The target is a DUF4440 domain-containing protein from Alcanivorax, possibly a single domain of it: MGQVLTGRRISAYLLLIMLQGLLAACDNTPPEQAIKDALAEIETAIEDGDTGTVMDRLSDNVAIERRGRTLQRKDIHRTLVGIFFRYPNRNLTFTRIQIDLDPVTQKQARVQFTALAWGGKNVLPDDADSYQVDSHWIQDGGWKIESLIN

The starting binder is a nanobody of 124 residues, numbered sequentially rather than by an antibody scheme: QVQLVESGGGLVQAGGSLTLSCVASGRTDIIETMGWFRQAPGKEREFVAAISLSDGSTNYADSVKGRFTISRDDAKNTVYLQMNSLKPEETAVYYCAASLLFTRDYDPVLFIYWGQGTQVTVSS

The predicted pose of the binder on its target:
């Protein structure tokens, strides 16, 4: 009874370890590309109105500062929901992406980019609003924004 | 968390005046815009007046321009709505609301904090 249950418990742990190893082995993406992929996911999520995916790319303790004020996660989410409802036709692209990876840990990065936002069909950056973003990212179950500067 | 509490509502005769107050408490440093909205029975909530907390600029619904004045007292975290020359059709529940957006789009969906409202009744 105990040896059979122990053997089955060990087999379950080996399966879980194999699954974790498969996930790690399948994630061969270099950190810079993984951050670019995360930015593209955020870009698509904003255009699709997917507030959940946007919020998932923000760390649990994210500190977004605008005009010297720090926004809380719940306030960011509520505001995004309102914006997406109010402005259903959203166009966004991230350009001039500069990634400075922490060479020691490779689990933190400074990511600077320009966000171009515009509305309407067949409208390109000529009437886009342009926002310069300076952000700190961490690798914690995926690359996530921990803070925005300026 | 931000809490908004309105006061100053009541019964007033047509042509009269009333001042509403909205006291903000909690994390008020994140607020960019405060405004007043109203809802008459059977009607949708409509914009009345707004003030930007960063630059003090104000905006009003066309129906109240020249009669209503929004102002603020930063020391008390309070926004006021002075209502003059009140009309019976302005009978409504008046709501204080706050937005994190610096915007001149006063759609209620962009305001994430709301007071419970204060009743204003204008008798003919």
């Amino acid at each position: 009874m105990g040896q059979v249950l122990t053997g089955r418990r060990i087999s379950a742990y080996l399966l879980l370890i194999m699954l974790q190893g498969l996930l790690a082995a399948c994630d061969n993406t270099p950190p810079e590309q993984a951050i670019k992929d995360a930015l593209a996911e955020i870009e698509t999520a904003i255009e699709d109105g997917d507030t959940g995916t946007v919020m998932d790319r923000l760390s649990d303790n994210v500190a977004i500062e605008r005009r010297g004020r720090t926004l809380q996660r719940k306030d960011i989410h509520r505001t995004l929901v309102g914006i997406f409802f109010r402005y259903p036709n959203r166009n966004l692209t991230f350009t001039r992406i500069q990634i400075d990876l922490d060479p020691v840990t490779q689990k933190q990065a400074r990511v600077q980019f320009t966000a171009l936002a515009w509305g309407g069909k067949n409208v390109l950056p000529d009437d886009a609003d342009s926002y310069q973003v300076d952000s700190h990212w961490i690798q914690d179950g995926g690359w996530k924004i921990e803070s925005l500067i300026n | 968390q931000v809490q908004l509490v309105e006061s100053g509502g009541g019964l007033v005769q047509a042509g009269g005046s009333l001042t509403l107050s909205c006291v903000a408490s909690g994390r008020t440093d994140i607020i960019e815009t405060m405004g007043w909205f109203r809802q008459a029975p059977g009607k949708e909530r409509e914009f009345v007046a707004a003030i930007s907390l960063s630059d003090g600029s104000t905006n009003y619904a066309d129906s109240v321009k020249g009669r209503f004045t929004i102002s603020r007292d930063d020391a008390k975290n309070t926004v006021y709505l002075q209502m003059n020359s009140l009309k019976p059709e302005e009978t409504a529940v008046y709501y204080c609301a706050a937005s994190l957006l610096f915007t001149r789009d006063y759609d209620p969906v962009l305001f994430i904090y709301w007071g419970q409202g204060t009743q204003v009744t204008v008798s003919s």

The site ran from target Arg67, through a strand bearing Arg69, Thr70 and Leu71, to a helical face presenting Asp75, Arg78, Thr79, Ile83, Phe85 and Arg86, with Tyr87 just beyond. It thus mixed positive charges with hydrophobic surface. The binder's CDR1 loop lay by the strand, and CDR3 covered the helix. Every structure and effect on binding described here came from computation, not experiment.

Round 1 tried D29S in CDR1, where the binder's aspartate only grazed target Arg69. Predicted affinity rose, and this became the working design. Serine grazed Arg69 too, while binder Gln1 lost a hydrogen bond to target Lys74. These contacts did not explain the gain.

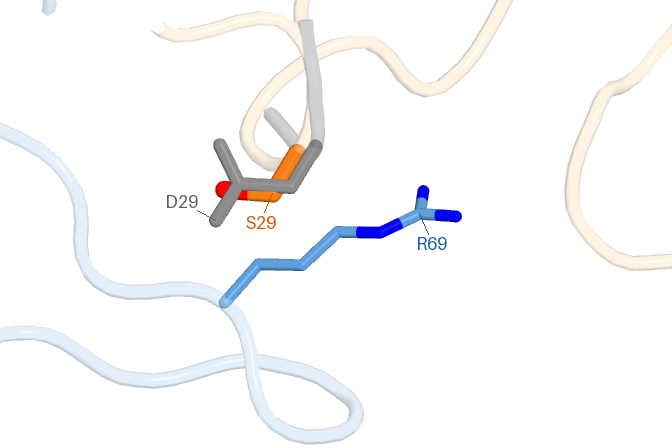
D29S beside target Arg69, with the old side chain in gray, the new one in orange and the target's residues in blue. Only one of the repeated predictions is pictured each time, with dashes for its possible hydrogen bonds; the text goes by what most predictions agree on, which may be fewer bonds.

Round 2 made I112V in CDR3. The isoleucine had packed against target Asp75 and Arg78, with a backbone hydrogen bond to the latter. The variant was predicted to bind better and was kept. Valine retained only the Arg78 packing, and binder Leu100 lost a backbone bond to target Arg66, but binder Glu32 and Phe102 now rested against target Arg69 and Arg67, respectively. The smaller side chain may have let the loops settle differently.

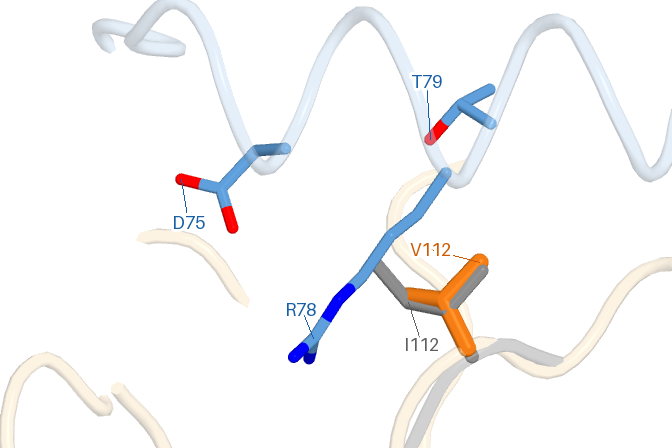
I112V with target Asp75, Arg78 and Thr79.

Round 3 combined R27S+L101M+F102I+D107Y. Binder Arg27 had touched target Thr70 and Gln72 and formed a salt bridge with Asp75. Leu101 had lain on target Thr79 and Ile83, Phe102 had leaned on Arg67, and Asp107 had paired with Arg86. Predicted affinity fell sharply, so the set was dropped. Ser27 and Ile102 made no lasting contact, Met101 kept leucine's partners, and Tyr107 packed on Arg86 without a charge pair. Binder Glu32 also lost its salt bridge to Arg69. The accumulated losses probably outweighed new contacts from binder Ser29 and Ile30, though no single change could be blamed.

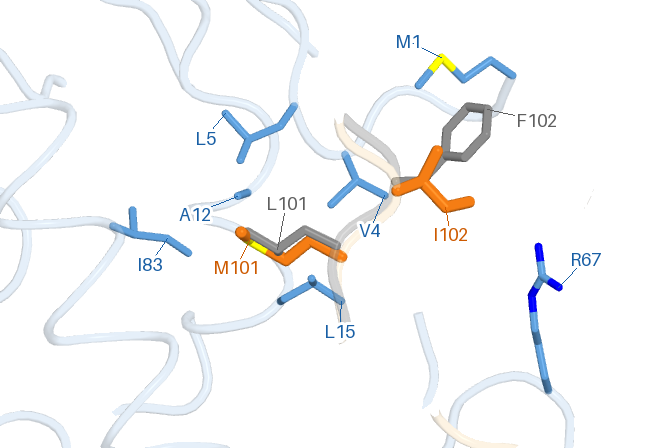
L101M and F102I, with the old binder laid onto the new pose, among target residues including Leu15, Arg67 and Ile83.

Round 4 brought S52G+L53W+S54D+R104N, the first three in CDR2. Of the old residues, only Ser54 had steadily touched the target, through a hydrogen bond to Arg67. Predicted affinity went up, and all four changes entered the working design. Asp54 formed a salt bridge with target Arg69, which Trp53 brushed, while Gly52 and Asn104 stayed clear. Binder Glu32 gained packing on Arg67. Adding an acid and removing an arginine plausibly suited this positive site, but the credit belonged to the group.

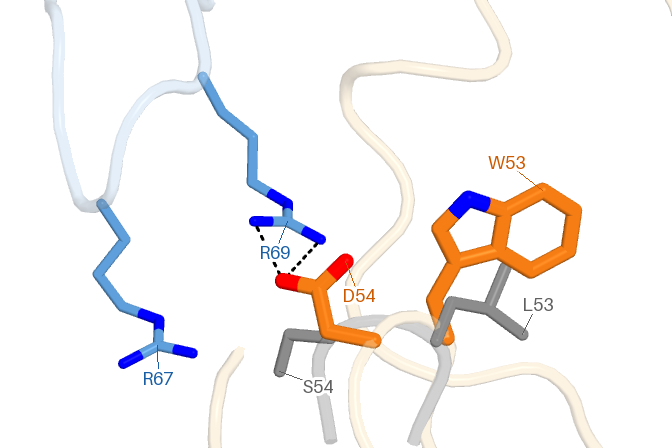
S54D and L53W near target Arg67 and Arg69.

Round 5 tested T28I, at a CDR1 position with no stable target contact. Predicted affinity held level, and the change was not kept. Isoleucine did not engage the target either, so its hydrophobic surface presumably had nothing to cover.

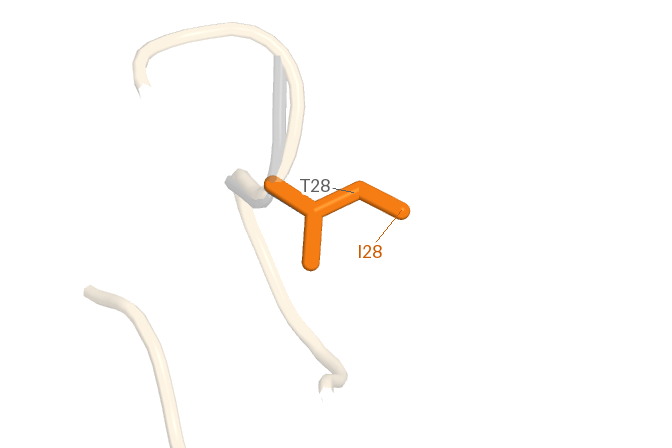
T28I, with no target residue near enough to be drawn.

In round 6, L110Y replaced a CDR3 leucine nestled against target Ile83, Arg86 and Tyr87. The variant was predicted to bind far worse and was discarded. It could not be placed reliably on the target, so its contacts were unknown. A long, rigid ring may not have fitted the space that leucine filled.

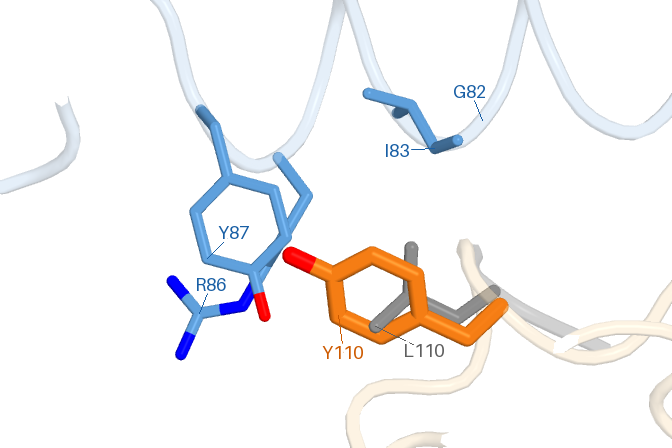
L110Y laid onto the earlier design's pose, with target Gly82, Ile83, Arg86 and Tyr87.

Round 7 made I31L, where the binder's backbone hydrogen-bonded to target Arg69. Predicted binding was about the same, and isoleucine stayed. Leucine preserved the bond, although binder Arg27 slipped off target Gln72. A main-chain contact would be expected to tolerate such a similar side chain.

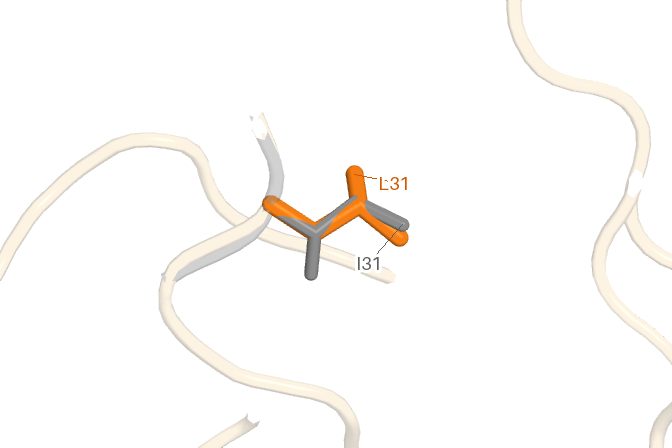
I31L, with no target residue close enough to show.

Round 8 introduced L100F at a CDR3 leucine that packed against target Leu71 and Asp75. Predicted affinity fell steeply, and the change was rejected. Phenylalanine touched the same residues, so lost partners were not the explanation. Its flat ring may have fitted between strand and helix less well than leucine's branched tip.

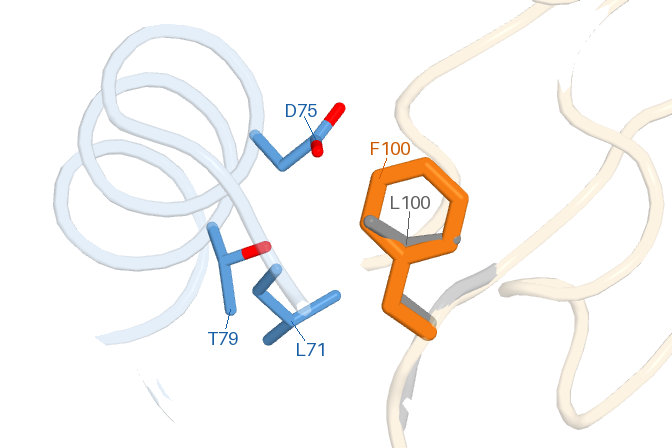
L100F with target Leu71, Asp75 and Thr79.

Round 9 tried R27Y. The binder's arginine had bonded to the backbone of target Thr70, packed on Gln72 and paired with Asp75. Predicted affinity hardly moved, and the working design kept arginine. Tyrosine held only the Thr70 bond, while binder Tyr113 gained packing on Asp75 and a hydrogen bond to target Arg78. Either the salt bridge was worth little or these new contacts made up for it.

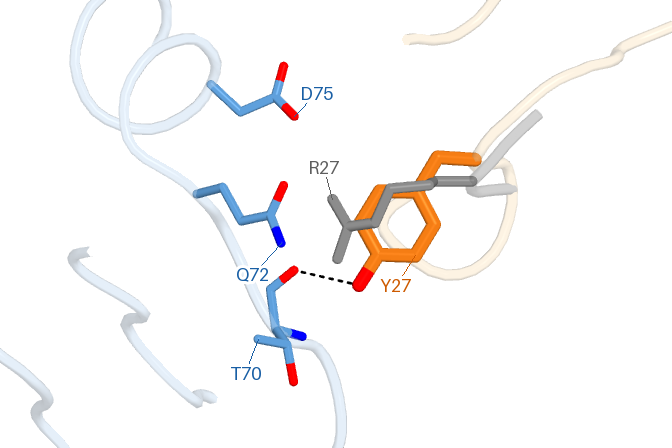
R27Y beside target Thr70, Gln72 and Asp75.

Round 10 tested D107Q, at an aspartate that both packed and formed a salt bridge with target Arg86. The variant was predicted to bind about as well and was not adopted. Glutamine kept the packing without the charge. That charge appeared dispensable, perhaps because binder Asp105 also paired with Arg86.

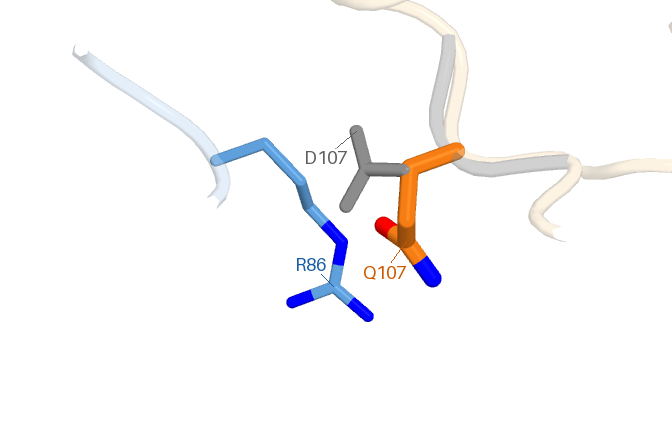
D107Q next to target Arg86.

Round 11 made L100Q, again replacing the leucine on target Leu71 and Asp75. Much weaker binding was predicted, so leucine remained. Glutamine kept both partners and even added hydrogen bonds to target Thr79 and the Asp75 backbone. Burying an amide means stripping away its water, a cost those bonds may not have repaid. Together with the phenylalanine result, this suggested that both leucine's shape and its nonpolar character mattered.

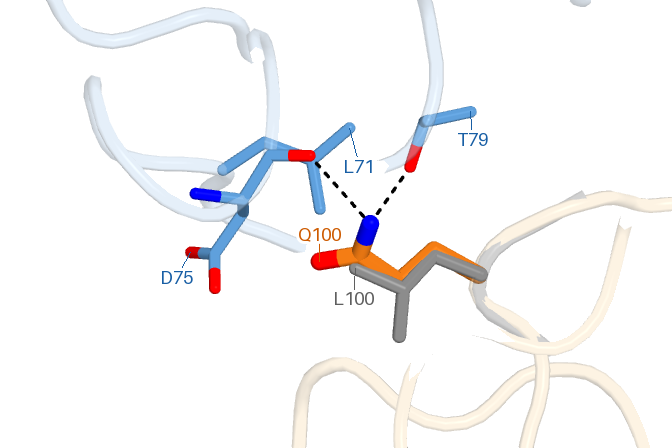
L100Q, with the old binder laid onto the new pose, beside target Leu71, Asp75 and Thr79.

Round 12 combined S29D+M34V+D54R+F102P. Binder Ser29 had skimmed target Arg69, Met34 had made no regular contact, Asp54 had paired with Arg69, and Phe102 had rested on Arg67. Predicted affinity fell, and the set was abandoned. Asp29 and Val34 behaved like their predecessors, but Arg54 put a positive charge against Arg69, and Pro102 touched target Tyr13 instead of Arg67. Binder Arg27 lost its hold on Gln72 and Asp75, and Ile31 its backbone bond. Charge repulsion was a plausible cause, though the set also undid the favorable change at 29 and put a restrictive proline in CDR3.

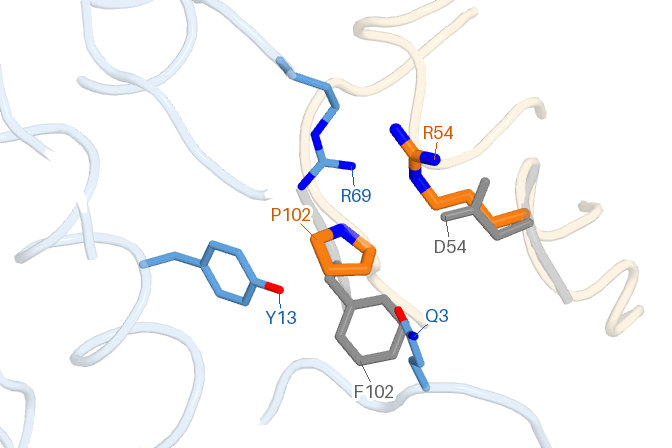
D54R and F102P, with the old binder laid onto the new pose, and target Gln3, Tyr13 and Arg69.

In round 13, D105Y replaced an aspartate that packed and paired with target Arg86 and hydrogen-bonded to Tyr87. Predicted affinity dropped heavily, and aspartate was retained. Tyrosine lay against both residues but made neither polar bond, and binder Leu110 lost touch with Tyr87. The carboxylate probably anchored this end of the interface, although the ring's bulk may also have disturbed its neighbors.

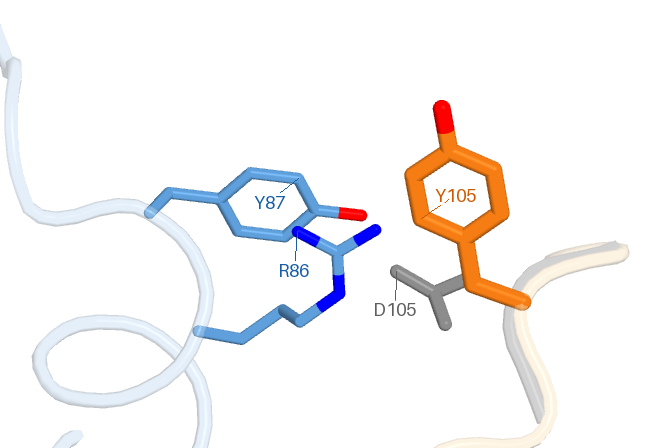
D105Y with target Arg86 and Tyr87.

Round 14 tried V109S, where the binder's valine lay against target Phe85 and Arg86. The prediction was essentially unchanged, and the change was set aside. Serine still met Phe85 but no longer reached Arg86, suggesting that this packing contributed little.

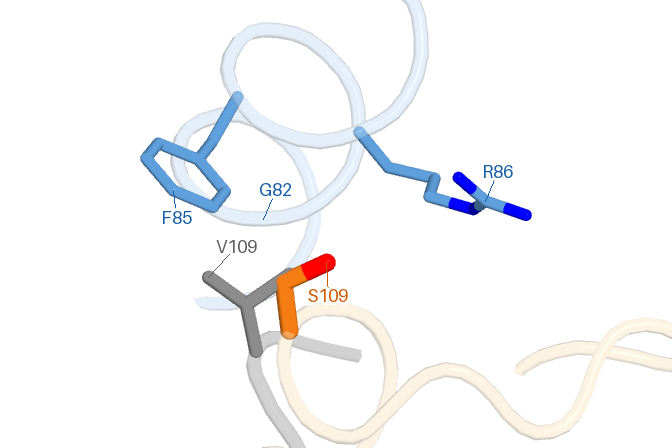
V109S near target Gly82, Phe85 and Arg86.

Round 15 tested L110S, at the leucine seated on target Ile83, Arg86 and Tyr87. This variant was predicted to bind much worse and was not carried forward. As with tyrosine, no dependable binding arrangement emerged. Since both a large aromatic and a small polar residue fared badly, the spot seemed to need a hydrophobic side chain of about leucine's size.

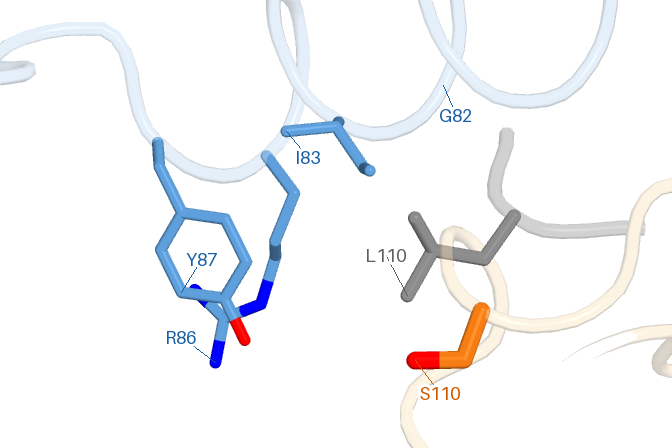
L110S with target Gly82, Ile83, Arg86 and Tyr87.

Round 16 joined S29N+L101V+F102V+V109T. Binder Ser29 had lightly touched target Arg69, Leu101 had packed on Thr79 and Ile83, Phe102 on Arg67, and Val109 on Phe85 and Arg86. Predicted affinity fell a long way, and none of the changes was kept. Asn29 gained a backbone hydrogen bond to Arg69, and Thr109 kept only Phe85. Val101 merely grazed target Arg66 and Thr79, Val102 scarcely reached Arg67, and binder Glu32 lost its packing there. Because serine had been tolerated at 109, the shortened side chains at 101 and 102 were the likelier cause, though neither was tested alone.

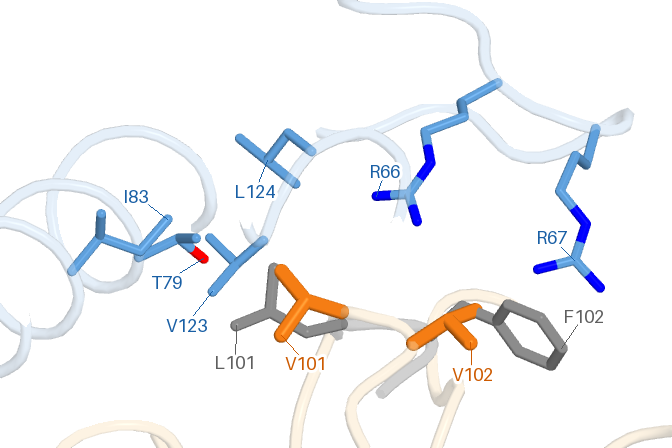
L101V and V102's replacement of phenylalanine (F102V), among target residues including Arg66, Arg67, Thr79 and Ile83.

The best design overall came from round 4 and carried D29S+S52G+L53W+S54D+R104N+I112V. It was predicted to bind far better than the starting nanobody, with a confidently modelled interface.

Its sequence: QVQLVESGGGLVQAGGSLTLSCVASGRTSIIETMGWFRQAPGKEREFVAAIGWDDGSTNYADSVKGRFTISRDDAKNTVYLQMNSLKPEETAVYYCAASLLFTNDYDPVLFVYWGQGTQVTVSS

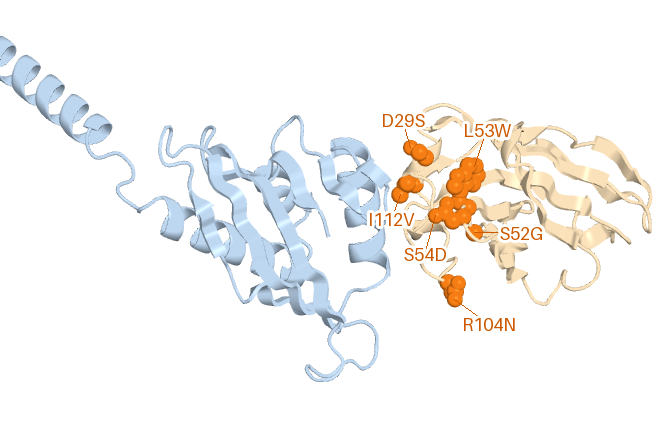
The final complex, with the target in pale blue, the binder in pale orange and the side chains that differ from the start as orange spheres.

Taken together, the predictions favored closely fitted aliphatic side chains along the target's helix and acids facing its arginines. The clearest preferences were in the binder's CDR3: leucine at 100 against target Leu71 and Asp75, leucine at 110 against Ile83, Arg86 and Tyr87, and aspartate at 105 bonding to Arg86 and Tyr87. Leu101 on target Thr79 and Ile83, Phe102 on Arg67, and Asp54 facing Arg69 also looked useful, but were only varied in groups. Binder Glu32 paired with both Arg67 and Arg69 and was never changed.

The predictions also preferred serine to aspartate at binder position 29 and valine to isoleucine at 112, while positions 27, 28, 31, 107 and 109 each tolerated the single change tried. They argued against aromatic or polar replacements at 100 and 110 and against trading the acid at 105 for a ring. Less firmly, they disfavored shortening 101 and 102 or placing a positive charge opposite target Arg69.